User: A tryptophan sits in a loop at this site on the target, an IS66 Orf2 like protein from Planctomycetia. The binder is a nanobody, with residues numbered sequentially rather than by an antibody scheme.

Target: MIALTGSLRVFVCTQPADMRRSFDGLCGMAQNLMKQDPLSGHLFLFRNRNRDRLKILYWNNDGLVIWYKRLEQGTWQVPWRAPHFLIQML

Starting nanobody: QVQLVESGGGLVRTGGSLRLSCAASGSISSVSLTKWYRQAPGLQREWIATILFDGRTHYASSVEGRFTGSRENEETVYLYLNNLEPEDTAVYYCEVTDLFRLASYWGQGTQVTVSS

How does the nanobody meet that tryptophan?

Reply: Every structure and binding outcome here is a computer prediction, not a measurement. The tryptophan is the target's W76, touched by F100 and L102 of the nanobody's CDR3. CDR2 lies against target L8, Y58 and W67, and CDR1 against target W67 and M89.

User: The first mutant is L33I/T97V. Binder L33 rests on target M89, while T97, in CDR3, has no steady contact. What happens?

Reply: Predicted affinity increases, making this the current lead. I33 only grazes target L43, V97 makes no lasting contact, and binder L102 loses target V12. The contacts don't explain the gain, and neither mutation can be credited alone.

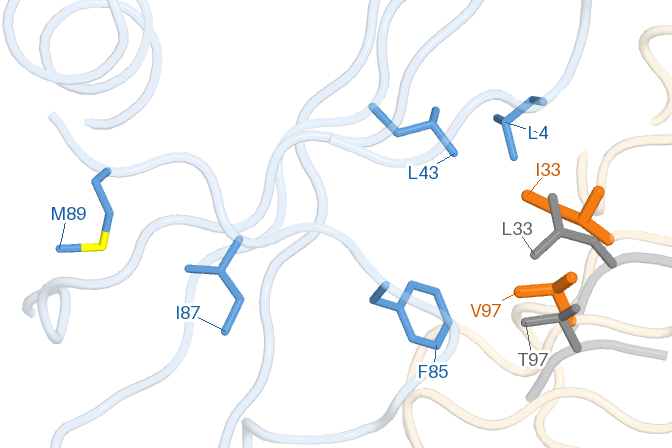
L33I/T97V near target L43 and M89, with old side chains in gray, new ones in orange and target residues in blue. These views use one predicted model apiece and draw its polar contacts as dashes; a bond that most other predictions lack is treated as absent in the text.

User: And F100R? That phenylalanine touches target L54, W67, K69, L71 and W76, with a backbone hydrogen bond to W76.

Reply: The calculation favors it, so R100 is carried forward. It keeps target L71 and W76, hydrogen-bonds to the Q73 backbone and pairs backbone to backbone with Q77. Arginine probably suits this loop because its long stem can lie against nonpolar groups while its tip reaches backbone oxygens.

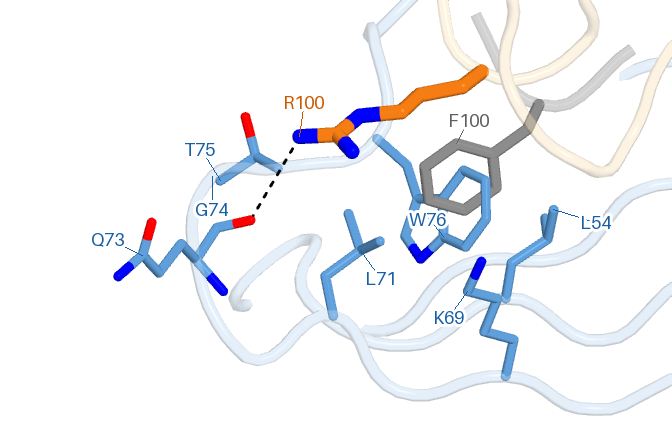
F100R beside target L71, Q73 and W76.

User: In I33L/E95P/A103K, the isoleucine just brushes target V10 and L43, and the other two hold no steady contact. How does it fare?

Reply: This mutant is predicted to be beneficial and becomes the current lead. The restored L33 packs against target V10, while P95 and K103 make no steady contact. Binder K35 gains a hydrogen bond to the target's L8 backbone, and framework W47 settles on target S7. Better seating along this loop may help, but the mutations share the credit.

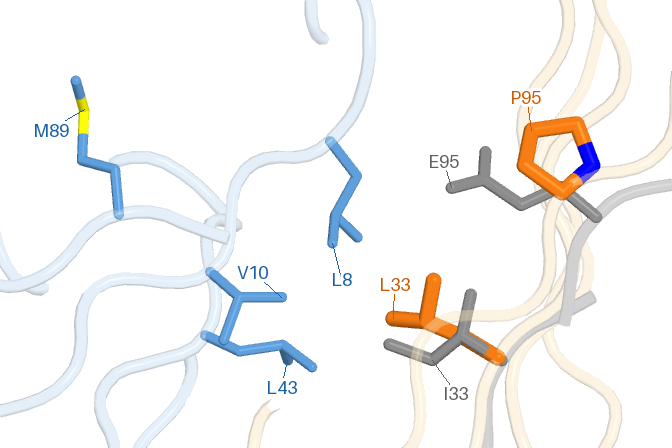
I33L and E95P, with target L8, V10, L43 and M89.

User: What about L52F/R56K/R101Y? In CDR2, L52 contacts target L8 and L43, and R56 lies on target Y58. R101 skims target Q77.

Reply: Predicted affinity decreases sharply. F52 keeps only target L8, K56 moves to N60, and Y101 leans on Q77. Binder K35 loses its bond to the L8 backbone. A ring at 52 may crowd that area, though any of the three could be responsible.

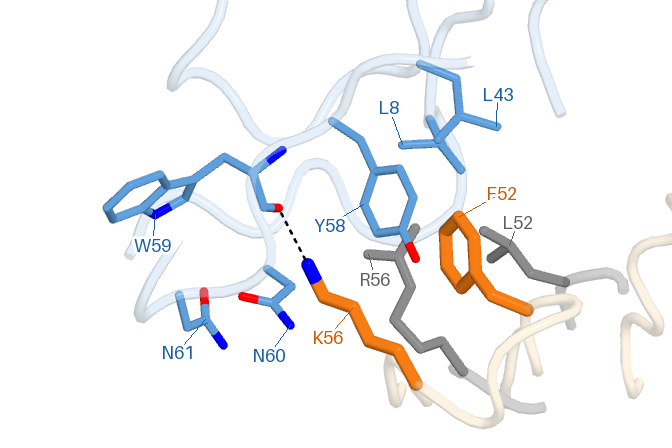
L52F and R56K among target L8, L43, Y58 and N60.

User: Take F53Y/V97T. Binder F53 sits against target I56 and W67, and V97 now touches target L90.

Reply: The pair is strongly disfavored by the calculation, which finds no reliable binding pose. Both mutations put a hydroxyl at a nonpolar contact, where shedding water could be costly, but their effects can't be separated.

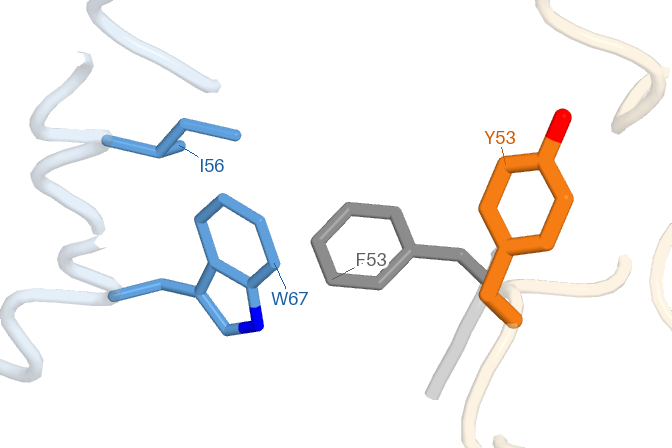
F53Y by target I56 and W67, with the mutant laid onto the earlier design's pose.

User: What does R100S/L102M do? R100 contacts target L71 and W76 and bonds to the T75 and Q77 backbone. L102 nestles among target V12, R47, Q77 and P79.

Reply: It is expected to hurt badly, and the nanobody shifts. S100 keeps target W76 and pairs with the Q77 and V78 backbone, but loses L71 and T75. M102 touches target V10, V78 and P79. Serine's short reach is a plausible cause, as is methionine's different shape.

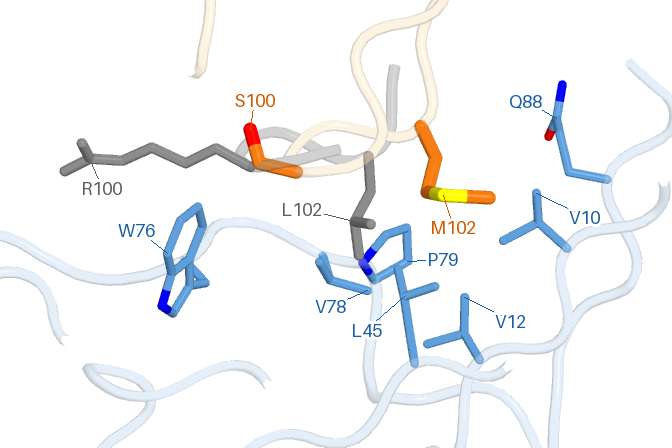
R100S/L102M with target V10, V12, W76, V78 and P79.

User: Binder K35 hydrogen-bonds to target S7 and the L8 backbone. How does K35R compare?

Reply: Predicted affinity decreases, and the lysine stays. R35 bonds to the target's G6 backbone instead and lies against L8 and M89, while binder L52 and H58 lose L8. The charge is unchanged, so the broader tip probably fits this loop less well.

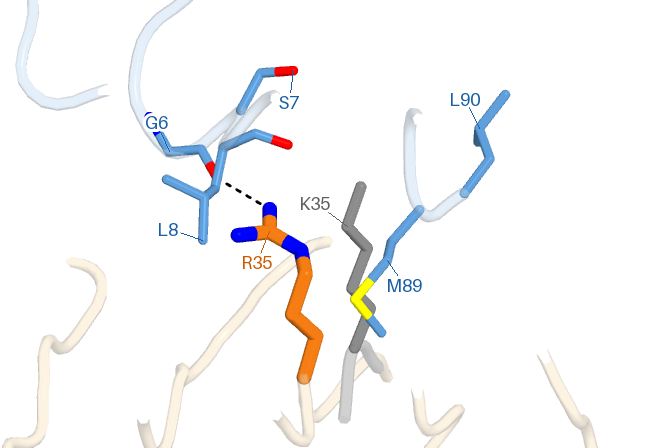
K35R alongside target G6, S7, L8 and M89.

User: And L52Y alone, replacing the leucine on target L8 and L43?

Reply: The calculation disfavors it heavily. Y52 still touches both leucines, but CDR3 suffers: binder V97 loses target L90, and L99 and L102 lose target R47. The larger side chain may prop the nanobody away from the surface.

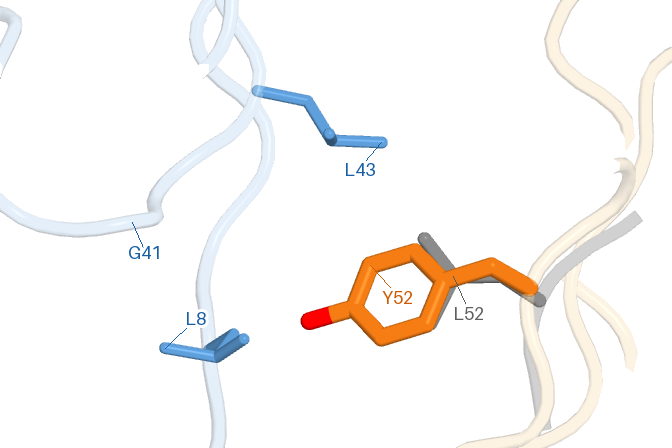
L52Y next to target L8 and L43.

User: L102G removes the side chain that meets target V12, R47, Q77 and P79. What follows?

Reply: A large drop in predicted affinity, with a shifted pose. G102 scarcely reaches target Q77 and P79, and binder L99 loses its backbone bond to target R47. Glycine likely leaves a hollow unfilled and makes CDR3 floppier.

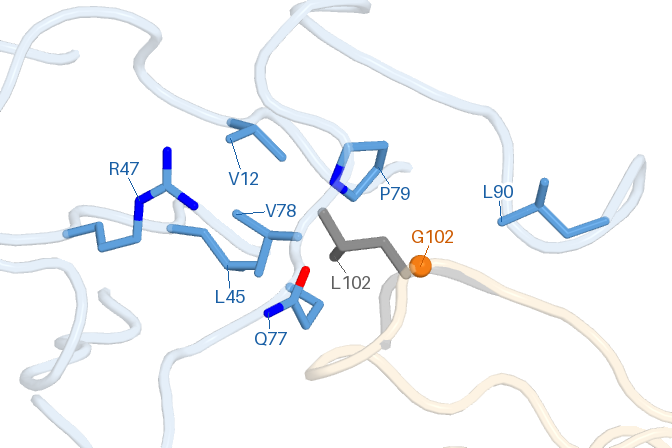
L102G amid target V12, R47, Q77 and P79.

User: Binder D54, in CDR2, hydrogen-bonds to target Y58. What is predicted for D54S?

Reply: It is predicted to be highly deleterious, and no trustworthy pose emerges. Serine is shorter and uncharged, so it may not replace the carboxylate as a partner for the tyrosine hydroxyl. The aspartate could also be shaping CDR2.

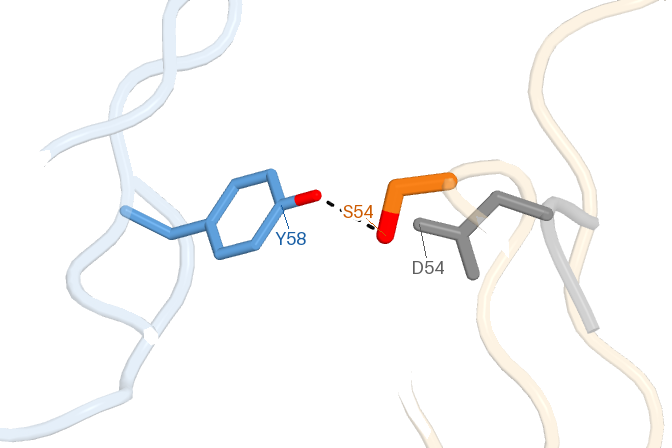
D54S near target Y58.

User: P95E/R100F restores two starting residues. P95 has no steady contact, and R100 lies along target L71 and T75 through Q77.

Reply: Together they are expected to hurt a great deal. The pose moves, E95 finds no partner, and F100 touches target L54, L71 and W76 without arginine's hydrogen bonds. That loss fits the earlier F100R result, though E95 may contribute.

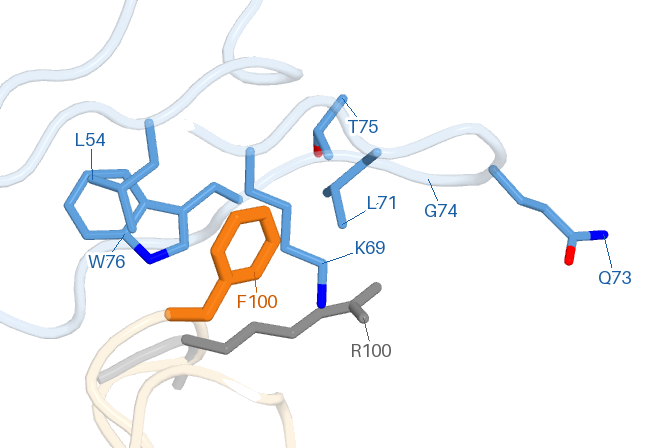
R100F with target L54, L71, T75 and W76.

User: What about L52V, again at the contact with target L8 and L43?

Reply: Predicted affinity increases, and this mutant is now the current lead. V52 hardly touches target L8, but binder L33 gains target L43 and framework Y37 gains target L90. Taken with the aromatic mutants, this suggests that less bulk at 52 lets other residues settle in.

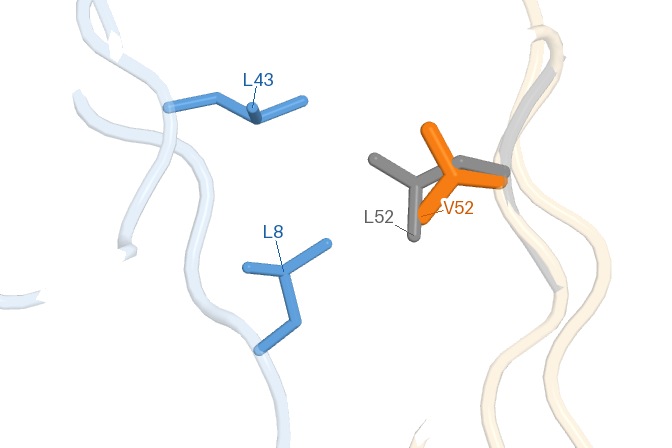
L52V facing target L8 and L43.

User: Binder R101 makes only glancing contact with target Q77. How does R101N do?

Reply: The calculation strongly disfavors it. N101 rests on target Q77, but the pose changes, and binder K35 and W47 lose their hydrogen bonds to the target's S7 and L8 stretch. The local contacts don't explain so large an effect.

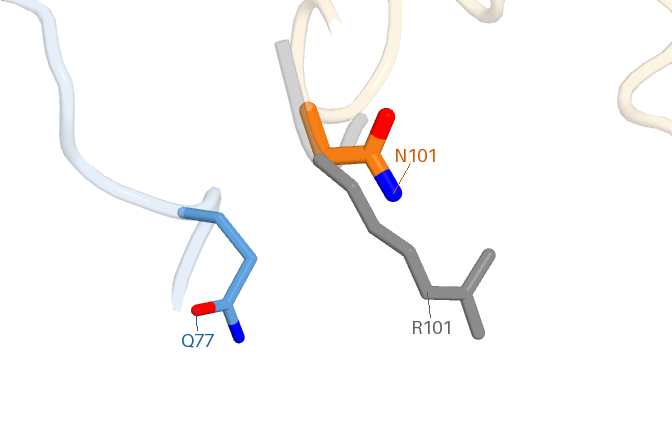
R101N beside target Q77.

User: Consider V97I/R100F/K103A. V97 packs against target M89 and L90, R100 holds the target's W76 loop, and K103 brushes target M89.

Reply: Predicted affinity falls steeply. I97 only skims target M89 and L90, and A103 has no steady contact. F100 touches target K69, L71 and W76 and bonds to W76 through the backbone, while binder F53 trades target I56 and W67 for Y58. No single mutation is isolated here.

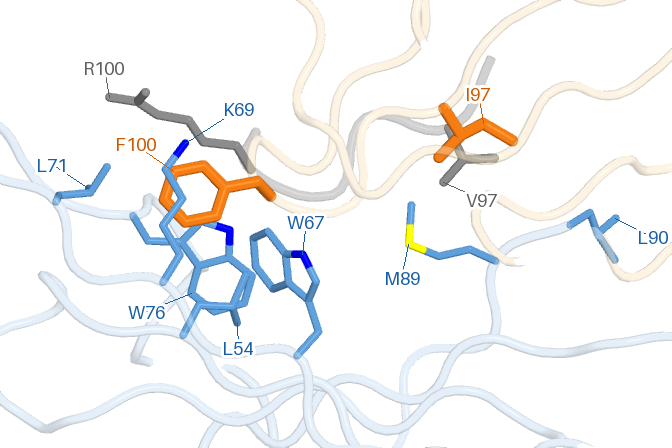
V97I and R100F, with target K69, L71, W76, M89 and L90.

User: Then what does R100F do by itself, replacing the arginine that bonds to the target's T75 and Q77 backbone?

Reply: It too is predicted to be very deleterious. F100 spreads over target L54, W67, K69 and L71 and makes a backbone bond with W76. Binder F53 again loses target I56 and W67. The ring seems to compete with F53 while giving up arginine's bonds, which could account for much of the loss in both combinations containing it.

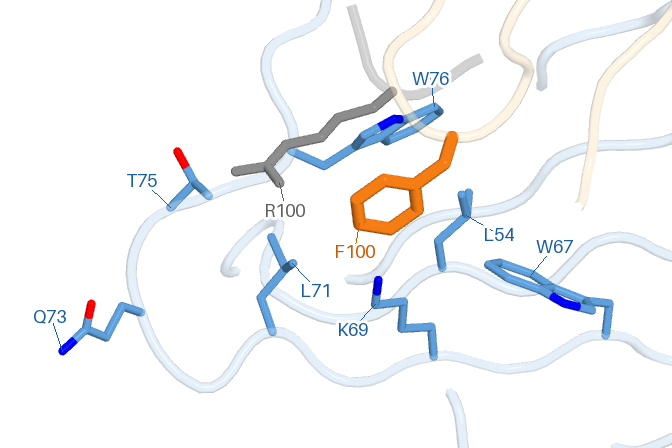
R100F among target L54, W67, K69, L71 and W76.

User: In L33F/L102Y/S104R, L33 touches target L43, and L102 touches target V12, R47, Q77, P79 and M89. S104 grazes target L90. What is the outcome?

Reply: This mutant is expected to hurt severely. F33 reaches target L8, V10, L43 and M89, Y102 keeps only Q77 and P79, and R104 brushes M89 and L90. The nanobody shifts, and its K35 loses the bonds to target S7 and L8. Added bulk may be displacing it, though the culprit is unclear.

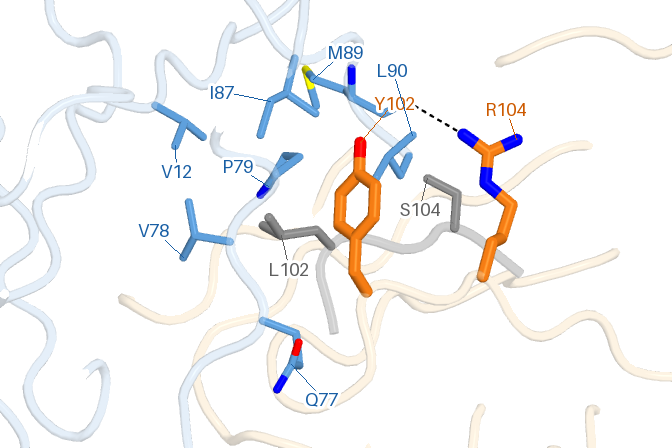
L102Y and S104R near target Q77, P79, M89 and L90.

User: And L102K alone, in that same spot between target V12, R47 and P79?

Reply: Predicted affinity decreases greatly, with no dependable pose. Lysine would put a positive charge in a largely nonpolar hollow beside target R47. Along with the glycine result, this suggests a need for a hydrophobic side chain of about leucine's shape.

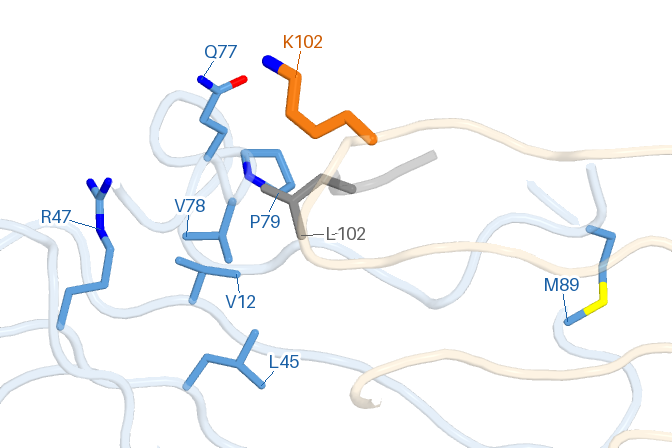
L102K with target V12, R47, P79 and M89.

User: R100M swaps in another long side chain where arginine meets target L71, T75, W76 and Q77. How does it fare?

Reply: It is disfavored by the calculation, by a wide margin. M100 retains only target W76. Length alone is apparently not enough: like phenylalanine and serine, methionine lacks a far-reaching hydrogen-bond donor.

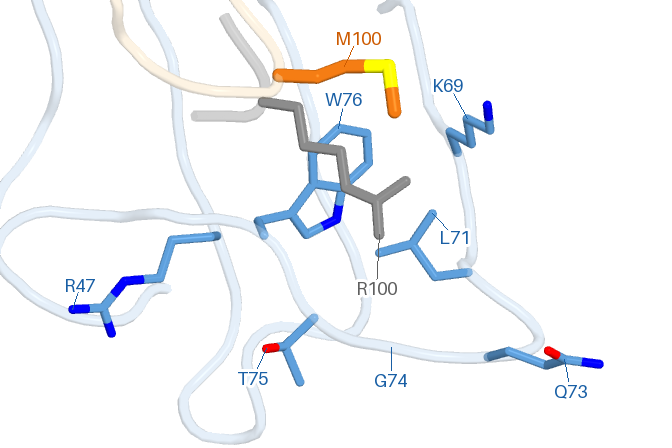
R100M beside target L71, T75 and W76.

User: What about T50E/R56Y? Binder T50 lies on target L8, and R56 on target Y58.

Reply: The predicted effect is strongly deleterious. Neither new residue keeps a steady contact, the pose shifts, and binder K35 and Y37 lose target L90. A charge beside target L8 may be unwelcome, but the loss of R56 could matter as much.

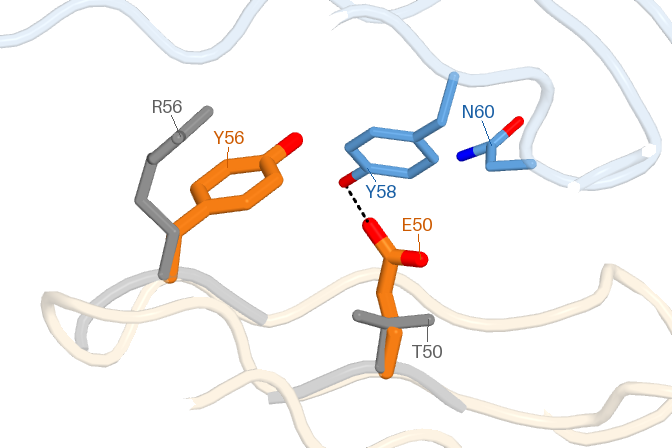
T50E/R56Y with target Y58 and N60, the old binder laid onto the new pose.

User: Which design comes out best, and what does this target want?

Reply: The best is the lead reached with L52V. It differs from the start by L52V/E95P/T97V/F100R/A103K and has a confidently modelled interface, with far better predicted binding.

Final nanobody: QVQLVESGGGLVRTGGSLRLSCAASGSISSVSLTKWYRQAPGLQREWIATIVFDGRTHYASSVEGRFTGSRENEETVYLYLNNLEPEDTAVYYCPVVDLRRLKSYWGQGTQVTVSS

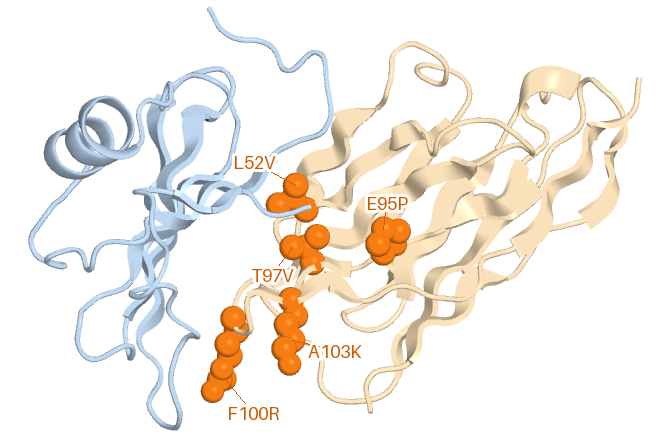
The whole final complex, with the target in pale blue, the binder in pale orange and side chains that differ from the start as orange spheres.

In CDR3, the predictions favor arginine at 100, lying on target L71 and W76 and bonding to the loop's backbone, and leucine at 102, between target V12, R47 and P79. Binder L99 covers target V10 and L45, while P95 and V97 meet target L90, although those positions are never varied alone.

Elsewhere, they favor lysine at 35, which joins binder W47 in hydrogen bonding to the target's S7 region, and a small nonpolar residue at 52. They also favor keeping binder D54 and R101, despite their sparse contacts in the final model. Binder F53 supplies an aromatic face for target I56 and W67.

The predictions argue against a large ring at 52, arginine at 35, phenylalanine or methionine at 100, and glycine or lysine at 102. Mutations that add local contacts tend to be disfavored when they loosen the nanobody's modelled hold elsewhere.